# Interface changes in a nanobody designed against a Hoeflea DUF6455 protein

The nanobody covered a largely helical surface of the DUF6455 domain-containing protein from Hoeflea, where nonpolar side chains lay beside acidic and other polar residues. All structures and outcomes described here were computed predictions, and none was measured at the bench.

Target sequence, possibly one domain of the protein: MSVLNIFSRLTNRADLMDDMMDKLGVSEEMHQMPDHAGVLRRAANRCLSCEKPDSCQQWLNTEISPSEAPYFCKNHDLFERVIEKINAKSPAA

Starting nanobody and first running best: EVQVVESGGGLVQPGGSLRLSCAASGFTFDLTTRAMAWYRQAPGNQHERVAIITRNGNAYYPDSVKGRFTISRDNAKNTGYLQMNSLKSEDTAVYYCARSLLSFILDSDLTYWGQGTQVTVSS

Predicted starting complex, target first:
């Protein structure tokens, strides 16, 4: 695999993760939490190892306002914990 | 060769404003749709990210500067900016621009840093 192919794969997976975080409404919290650089790096590494980028893209294209990450996402548990933290801070409405 | 260069620092009184610029050159593709961030480091402190703008144009700030600092970019000039208003002595630091090849900034070899520009807020 050439260096350009590895680089392209990494940039594509980072784009999917960024879109997922935006779709789930977790981007602000994930960029501001303690150790955000480490958390984001580890989450991006999970996306790089993911075998379902097409399923991820399809889910992103079809879901409008999801309340939960897709079950196949390797970052599912991470995103759910962040969603729970956000919900605990916000007034209901 | 890839270069990231900050400018616009200087001496300013409390309550004043400065606009920092972050020019990037030597890239073979458009960086204006990639992540960019501003960090600062004061003597004796760890570096702190004070602004990030992501691929989608969303911007995030820590509470210490929220409402006073604004990150932006000018696609035509391949240049990013940090507008700093209502400056305080606590804002005194060397400010670094970070340009990423990715949608958001990672602690990795895919992030390019400038050499920094000094901002001093003193009466």
């Amino acid at each position: 695999m050439s260096v350009l192919n590895i680089f392209s794969r990494l940039t594509n997976r980072a784009d999917l993760m960024d879109d997922m975080m935006d779709k789930l409404g977790v981007s602000e919290e994930m960029h501001q939490m303690p150790d955000h650089a480490g958390v984001l790096r580890r989450a991006a590494n999970r996306c790089l190892s993911c075998e379902k980028p097409d399923s991820c893209q399809q889910w992103l294209n079809t879901e409008i306002s999801p309340s939960e990450a897709p079950y196949f996402c390797k970052n599912h548990d991470l995103f759910e914990r962040v969603i729970e933290k956000i919900n605990a801070k916000s007034p209901a409405a | 060769e890839v270069q990231v260069v900050e400018s616009g620092g200087g001496l300013v009184q409390p309550g004043g404003s400065l606009r920092l610029s972050c020019a990037a050159s030597g890239f073979t593709f458009d960086l204006t749709t990639r992540a960019m961030a501003w960090y600062r480091q004061a003597p004796g402190n760890q570096h702190e990210r004070v602004a990030i703008i992501t691929r989608n144009g969303n911007a995030y700030y820590p509470d210490s500067v929220k409402g006073r600092f604004t990150i932006s970019r000018d696609n035509a000039k391949n240049t990013g900016y940090l507008q700093m208003n209502s400056l305080k002595s606590e804002d005194t630091a060397v400010y670094y621009c970070a340009r990423s090849l990715l949608s958001f900034i990672l602690d990795s070899d895919l992030t390019y840093w400038g050499q920094g520009t000094q901002v001093t807020v003193s009466s």

Residues are numbered sequentially along each chain, not by an antibody scheme. All changes were in the binder.

## 1. N58V and Y60T

Carrying N58V and Y60T, the modelled complex appeared less stable than the running best. In CDR2, Val58 gained packing against target Ser27, while Thr60 kept target His31 and reached Gln32 but gave up the tyrosine's contacts with Ser27 and Glu28. The salt bridge from binder Lys66 to target Glu28 also disappeared, plausibly adding to the loss.

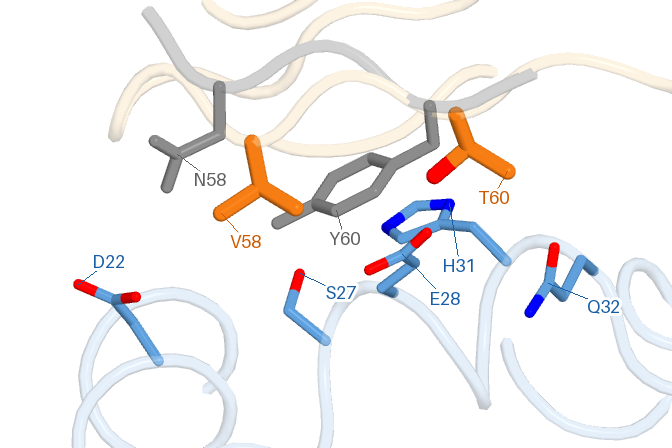
Y60T and N58V, with old side chains in gray, new ones in orange, and target residues including Ser27, Glu28 and His31 in blue. Dashes in these pictures mark polar contacts in a single prediction; some don't hold up in repeat predictions, and the text doesn't count them.

## 2. Y60H and S103L

The predicted consequence of Y60H and S103L for complex formation was a loss. Binder His60 preserved the tyrosine's packing and added hydrogen bonds to target Ser27 and Glu28. In CDR3, Leu103 touched target Ala14 but could not supply serine's hydrogen bond to Asp15, and its binder neighbours lost some packing, suggesting that the cost arose there.

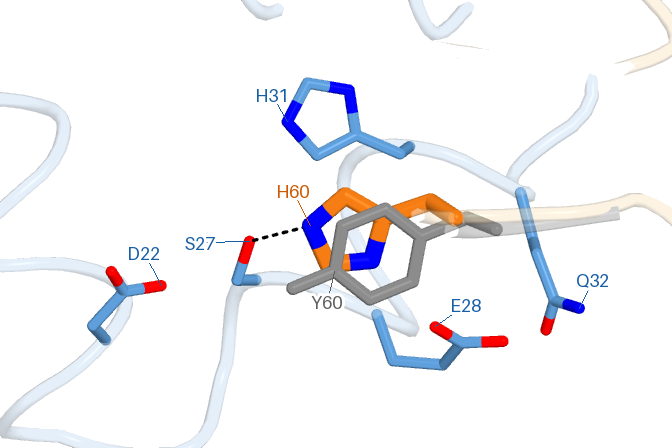
Y60H beside target Ser27, Glu28 and His31.

## 3. Y61N and D107F

Y61N with D107F left predicted affinity about as it was, and neither was retained. CDR2 position 61 lost its backbone hydrogen bond to target Gln32. In CDR3, Phe107 lay against target Leu10 and Arg41, where aspartate had made little contact, so the effects may have cancelled.

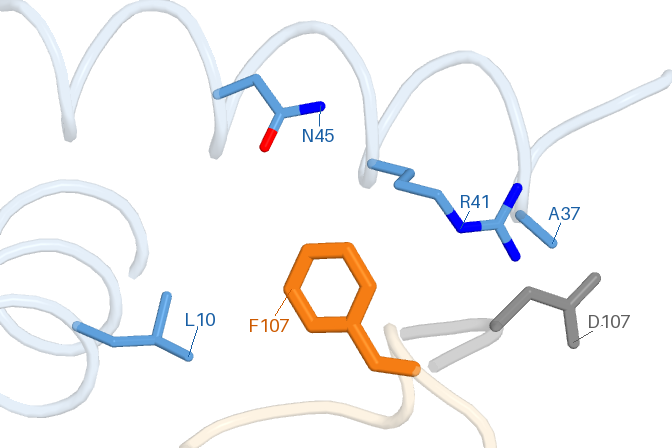
D107F near target Leu10, Ala37 and Arg41.

## 4. R55P and N58D

When R55P and N58D were tried, modelled binding dropped sharply, leaving no reliable arrangement of the complex. Binder Arg55 had formed salt bridges with target Asp15 and Asp19. Replacing it with rigid, uncharged proline while adding an acid near target Asp22 probably left CDR2 poorly matched to this acidic patch.

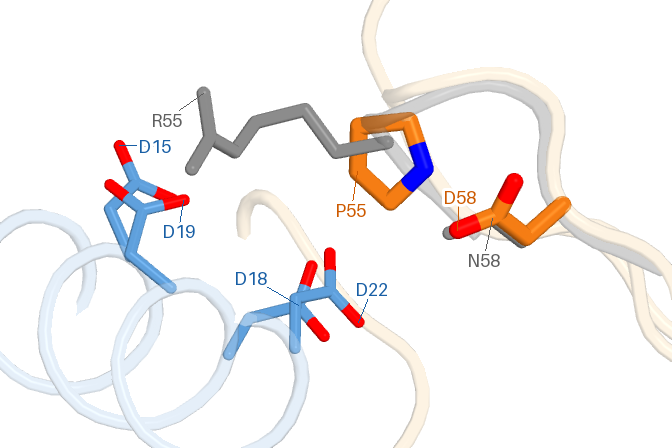
R55P and N58D laid onto the earlier pose, near target Asp15, Asp19 and Asp22.

## 5. R55K and L102G

The R55K, L102G mutant was discarded, being predicted to bind far worse, and its placement was uncertain. Lysine conserved the CDR2 charge, whereas glycine removed the CDR3 side chain that had covered target Leu10, Thr11 and Ala14. Lost nonpolar packing was a plausible cause, although the changes were not separated.

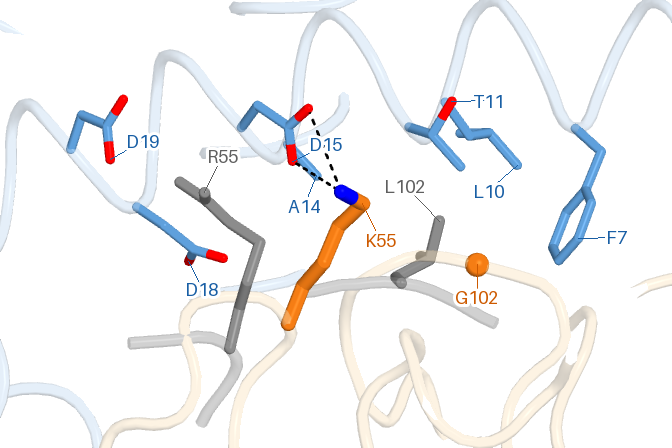
R55K and L102G with target Leu10, Thr11, Ala14 and Asp15.

## 6. R34N and F104L

With R34N and F104L, the computed complex appeared far less stable and had no well-defined geometry. Arg34 in CDR1 had only grazed target Thr11, but Phe104 in CDR3 had rested against target Ala14, Met17, Asp18 and Met21. Leucine may have been too small to replace that ring.

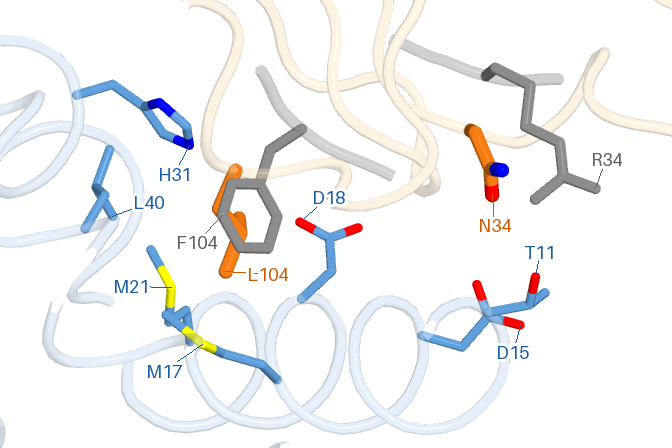
F104L and R34N with target Thr11, Met17 and Met21.

## 7. L102K and D107S

For L102K and D107S, the expected effect on complex formation was a large loss. The binder could not be placed reliably. Its Asp107 had made little contact, so a likelier difficulty was the charge of Lys102 facing nonpolar target Leu10 and Ala14.

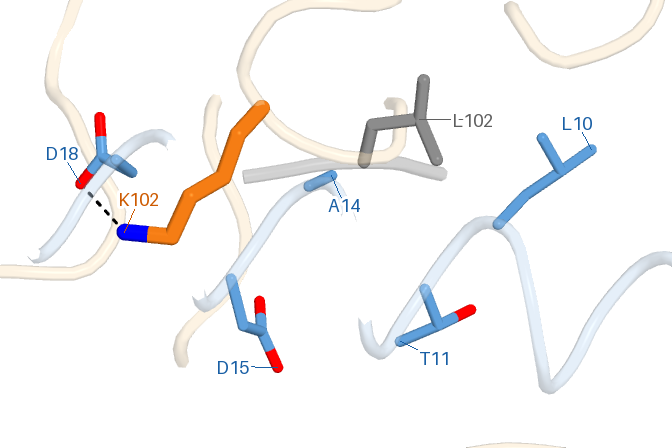
L102K beside target Leu10, Thr11 and Ala14.

## 8. R34N and R55Y

R34N with R55Y greatly weakened predicted affinity, and no dependable structure emerged. The binder lost two positive charges, and tyrosine could not reproduce the salt bridges to target Asp15 and Asp19, which may explain the decline.

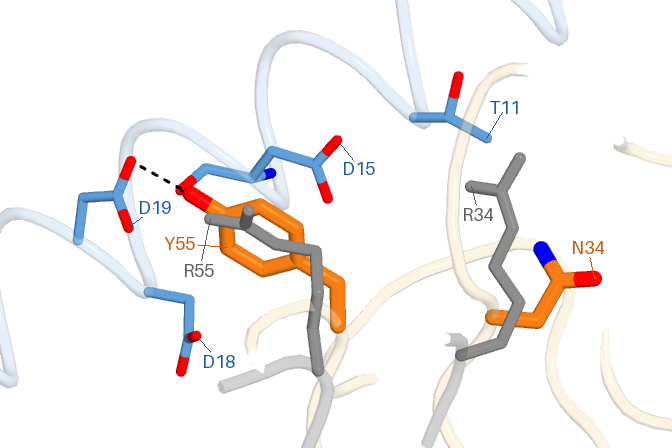
R55Y and R34N with target Thr11, Asp15 and Asp19.

## 9. S103D and F104H

On introducing S103D and F104H, modelled binding fell steeply and the new contacts could not be assigned. Binder Ser103 had hydrogen-bonded to target Asp15 and touched Asp18, both likely to repel an aspartate. Histidine also offered a more polar ring to target Met17 and Met21.

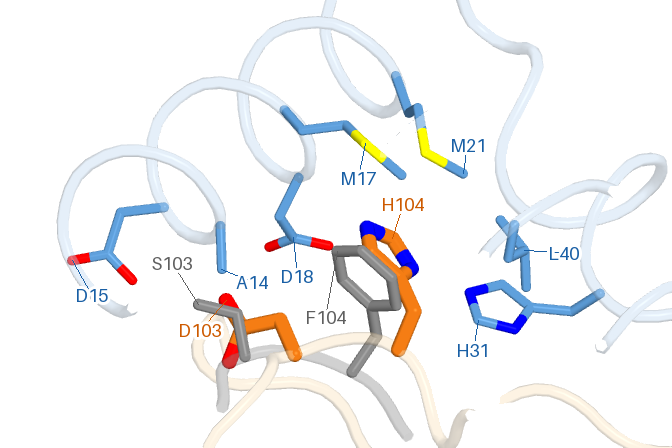
F104H and S103D with target Asp15, Met17, Asp18 and Met21.

## 10. F104K and D107I

The F104K, D107I mutant was set aside, with far poorer predicted binding and an unresolved interface. Binder position 107 had accepted a hydrophobic residue in mutant 3, which pointed tentatively to Lys104, a charge in place of the ring against target Ala14 and Met17.

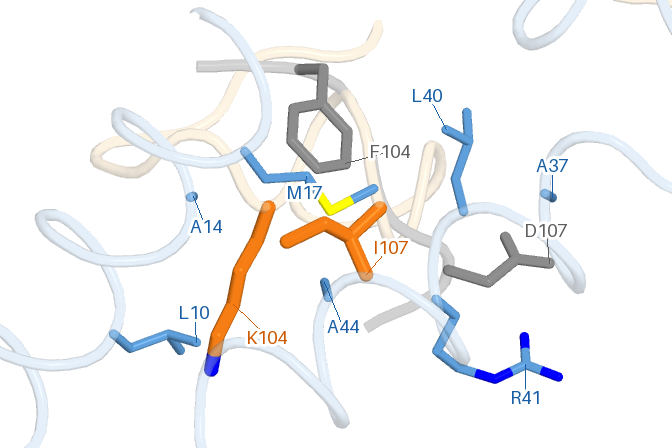
F104K and D107I laid onto the earlier pose, near target Ala14, Met17 and Arg41.

## 11. L101F and D107N

Bearing L101F and D107N, the modelled complex appeared much less stable than the running best. Leu101 in CDR3 had leaned on target Phe7, and a bulkier ring may not have fitted. Without a trustworthy structure, the contacts did not settle the cause.

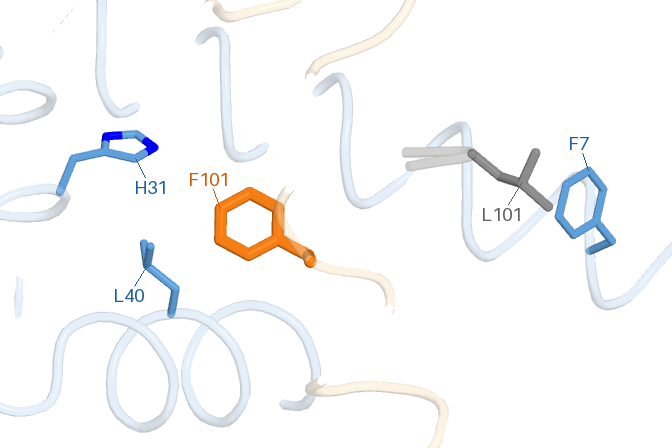
L101F laid onto the earlier pose, with target Phe7, His31 and Leu40.

## 12. R55K and N56K

The predicted consequence of R55K and N56K was a gain, and this mutant became the running best. Binder Lys55 kept the salt bridge to target Asp15, though not that to Asp19. Binder Lys56 bridged to target Asp19 and Asp22, which asparagine had scarcely reached. Two adjacent positive charges in CDR2 probably matched the row of acids better than one.

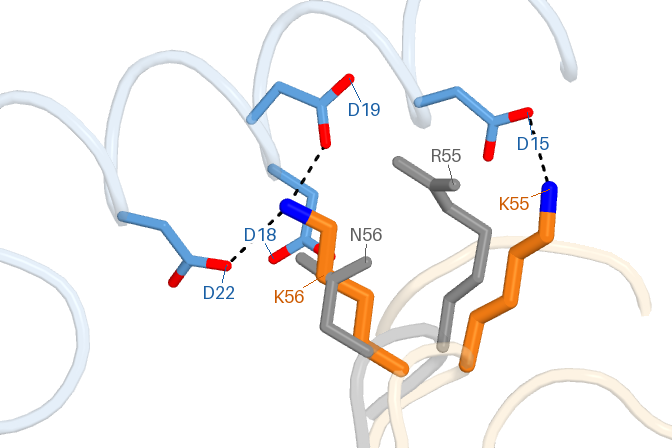
N56K and R55K facing target Asp15, Asp18, Asp19 and Asp22.

## 13. I52H and Y61H

I52H with Y61H severely weakened predicted affinity, leaving the binding geometry in doubt. In CDR2, Ile52 had only brushed target His31, and Tyr61 had bonded to target Gln32 through its backbone. These modest contacts did not explain so large a loss.

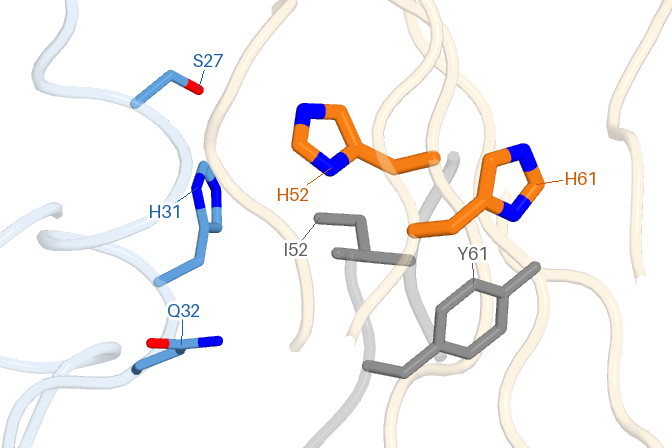
I52H and Y61H near target Ser27, His31 and Gln32.

## 14. T32D and L106V

When T32D and L106V were tried, modelled binding rose, and both joined the lysines in the running best. CDR1 position 32 made no steady target contact before or after. In CDR3, Val106 kept target Leu40 and Arg41 but released Ala44, while binder framework Tyr39 gained packing and a hydrogen bond with target His36. The shorter side chain may have let the binder settle differently, but neither change was tested alone.

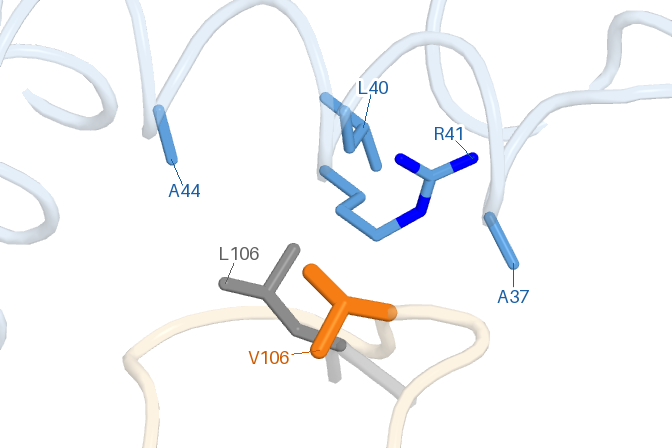
L106V beside target Leu40, Arg41 and Ala44.

## 15. Y60M and Y61F

The Y60M, Y61F mutant was predicted to bind worse and was dropped. Binder Met60 held target Glu28 and His31 but lost Ser27, and binder Phe61 lacked the backbone bond to target Gln32. Framework Tyr39 and Lys66 also lost their partners, suggesting a wider shift along this edge.

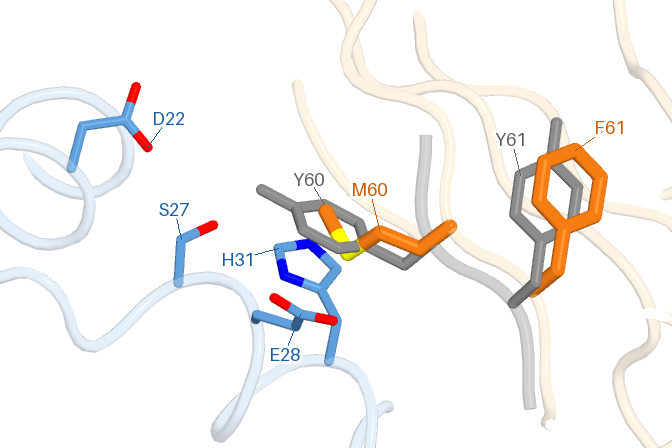
Y60M and Y61F near target Ser27, Glu28 and His31.

## 16. K56N and V106L

Carrying the reversions K56N and V106L, the computed complex appeared far less stable. Binder Leu106 regained target Ala44, but the salt bridges from binder positions 55 and 56 vanished, as did the contact of binder Tyr39 with target His36. This supported the value of Lys56 and Val106 together, without apportioning it.

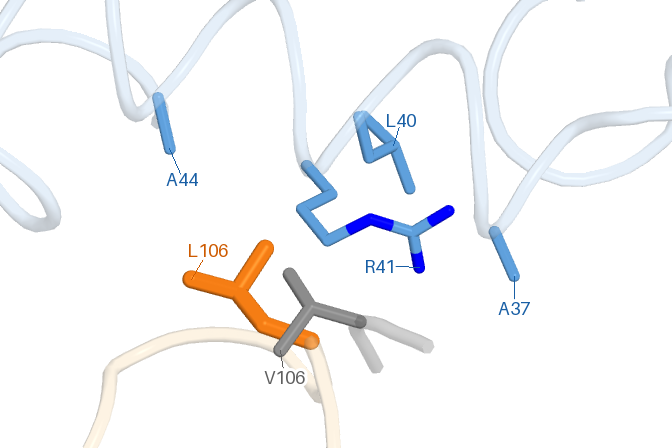
V106L beside target Leu40, Arg41 and Ala44.

## 17. Y60P and S103D

For Y60P and S103D, the predicted result was a large loss, with no credible placement of the binder. Proline removed the ring that had covered target Ser27, Glu28 and His31 and may have distorted the backbone. Binder Asp103 again risked repulsion from target Asp15 and Asp18.

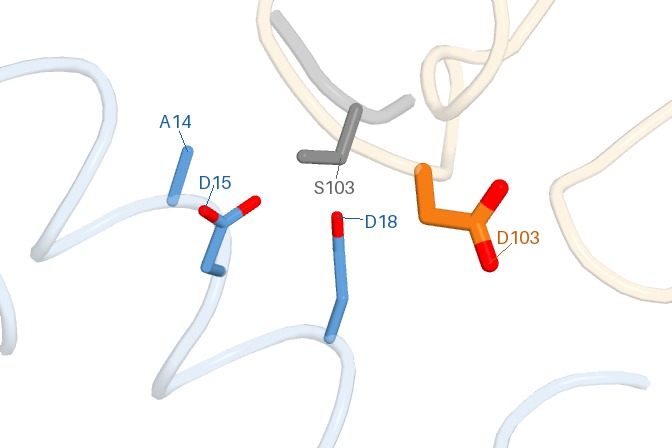
S103D near target Ala14, Asp15 and Asp18.

## 18. L101Y and L102N

L101Y with L102N strongly reduced expected affinity, and the interface was left undefined. The two CDR3 leucines had covered target Phe7, Leu10, Thr11 and Ala14, a mostly nonpolar strip that probably offered little to more polar replacements.

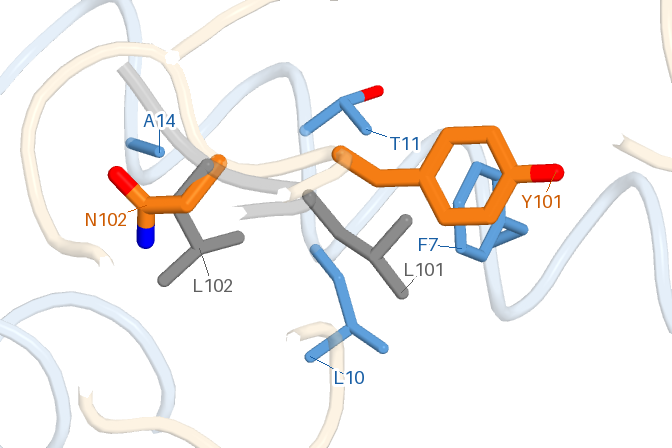
L102N and L101Y with target Phe7, Leu10, Thr11 and Ala14.

## 19. K56H and D107H

With K56H and D107H introduced, modelled binding dropped sharply. Binder His56 exchanged lysine's salt bridges for hydrogen bonds to target Asp18 and Asp19. In the running best, binder Asp107 had formed a salt bridge with target Arg41 and a backbone hydrogen bond with Ala37, despite lying near target Asp35; His107 made no steady contact. Mostly uncharged histidine was probably a poor substitute for one or both charges.

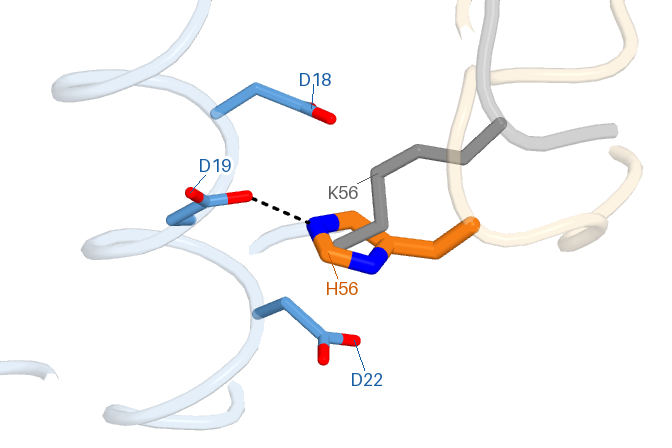
K56H facing target Asp18, Asp19 and Asp22.

## The overall best design

Mutant 14, carrying T32D, R55K, N56K and L106V, was the best design. It was predicted to bind far better than the starting nanobody, with a confidently modelled interface.

Final sequence: EVQVVESGGGLVQPGGSLRLSCAASGFTFDLDTRAMAWYRQAPGNQHERVAIITKKGNAYYPDSVKGRFTISRDNAKNTGYLQMNSLKSEDTAVYYCARSLLSFIVDSDLTYWGQGTQVTVSS

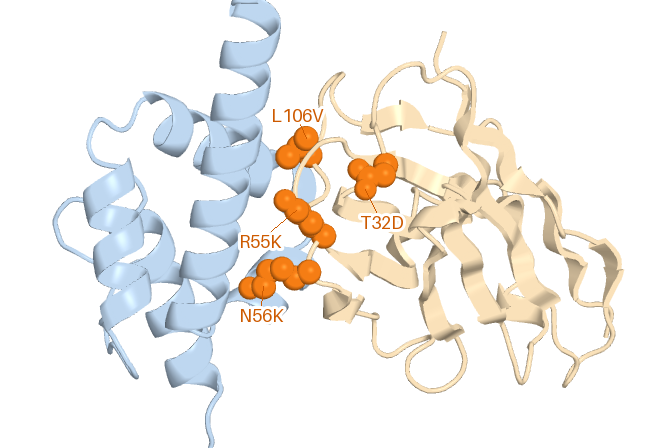
The whole final complex, with the target in pale blue, the binder in pale orange and side chains that differ from the start as orange spheres.

## What the predictions favored

The predictions favored a hydrophobic CDR3, with Leu101 and Leu102 on the target strip from Phe7 to Ala14, Phe104 against target Met17 and Met21, and compact Val106 at target Leu40 and Arg41. The target's acidic row of Asp15, Asp18, Asp19 and Asp22 was best met by binder Lys55 and Lys56 together with small, hydrogen-bonding Ser103. Binder Tyr60 covered target Ser27, Glu28 and His31, while binder Tyr39, Lys66 and Asp107 paired with target His36, Glu28 and Arg41, respectively.

Because changes came in pairs, preferences at single positions remained inferences. Within that limit, the predictions argued against glycine or polar residues at binder position 102, aromatic rings at 101, replacing Phe104 or Tyr60, placing acids at 58 or 103, and removing positive charge from 55 or 56.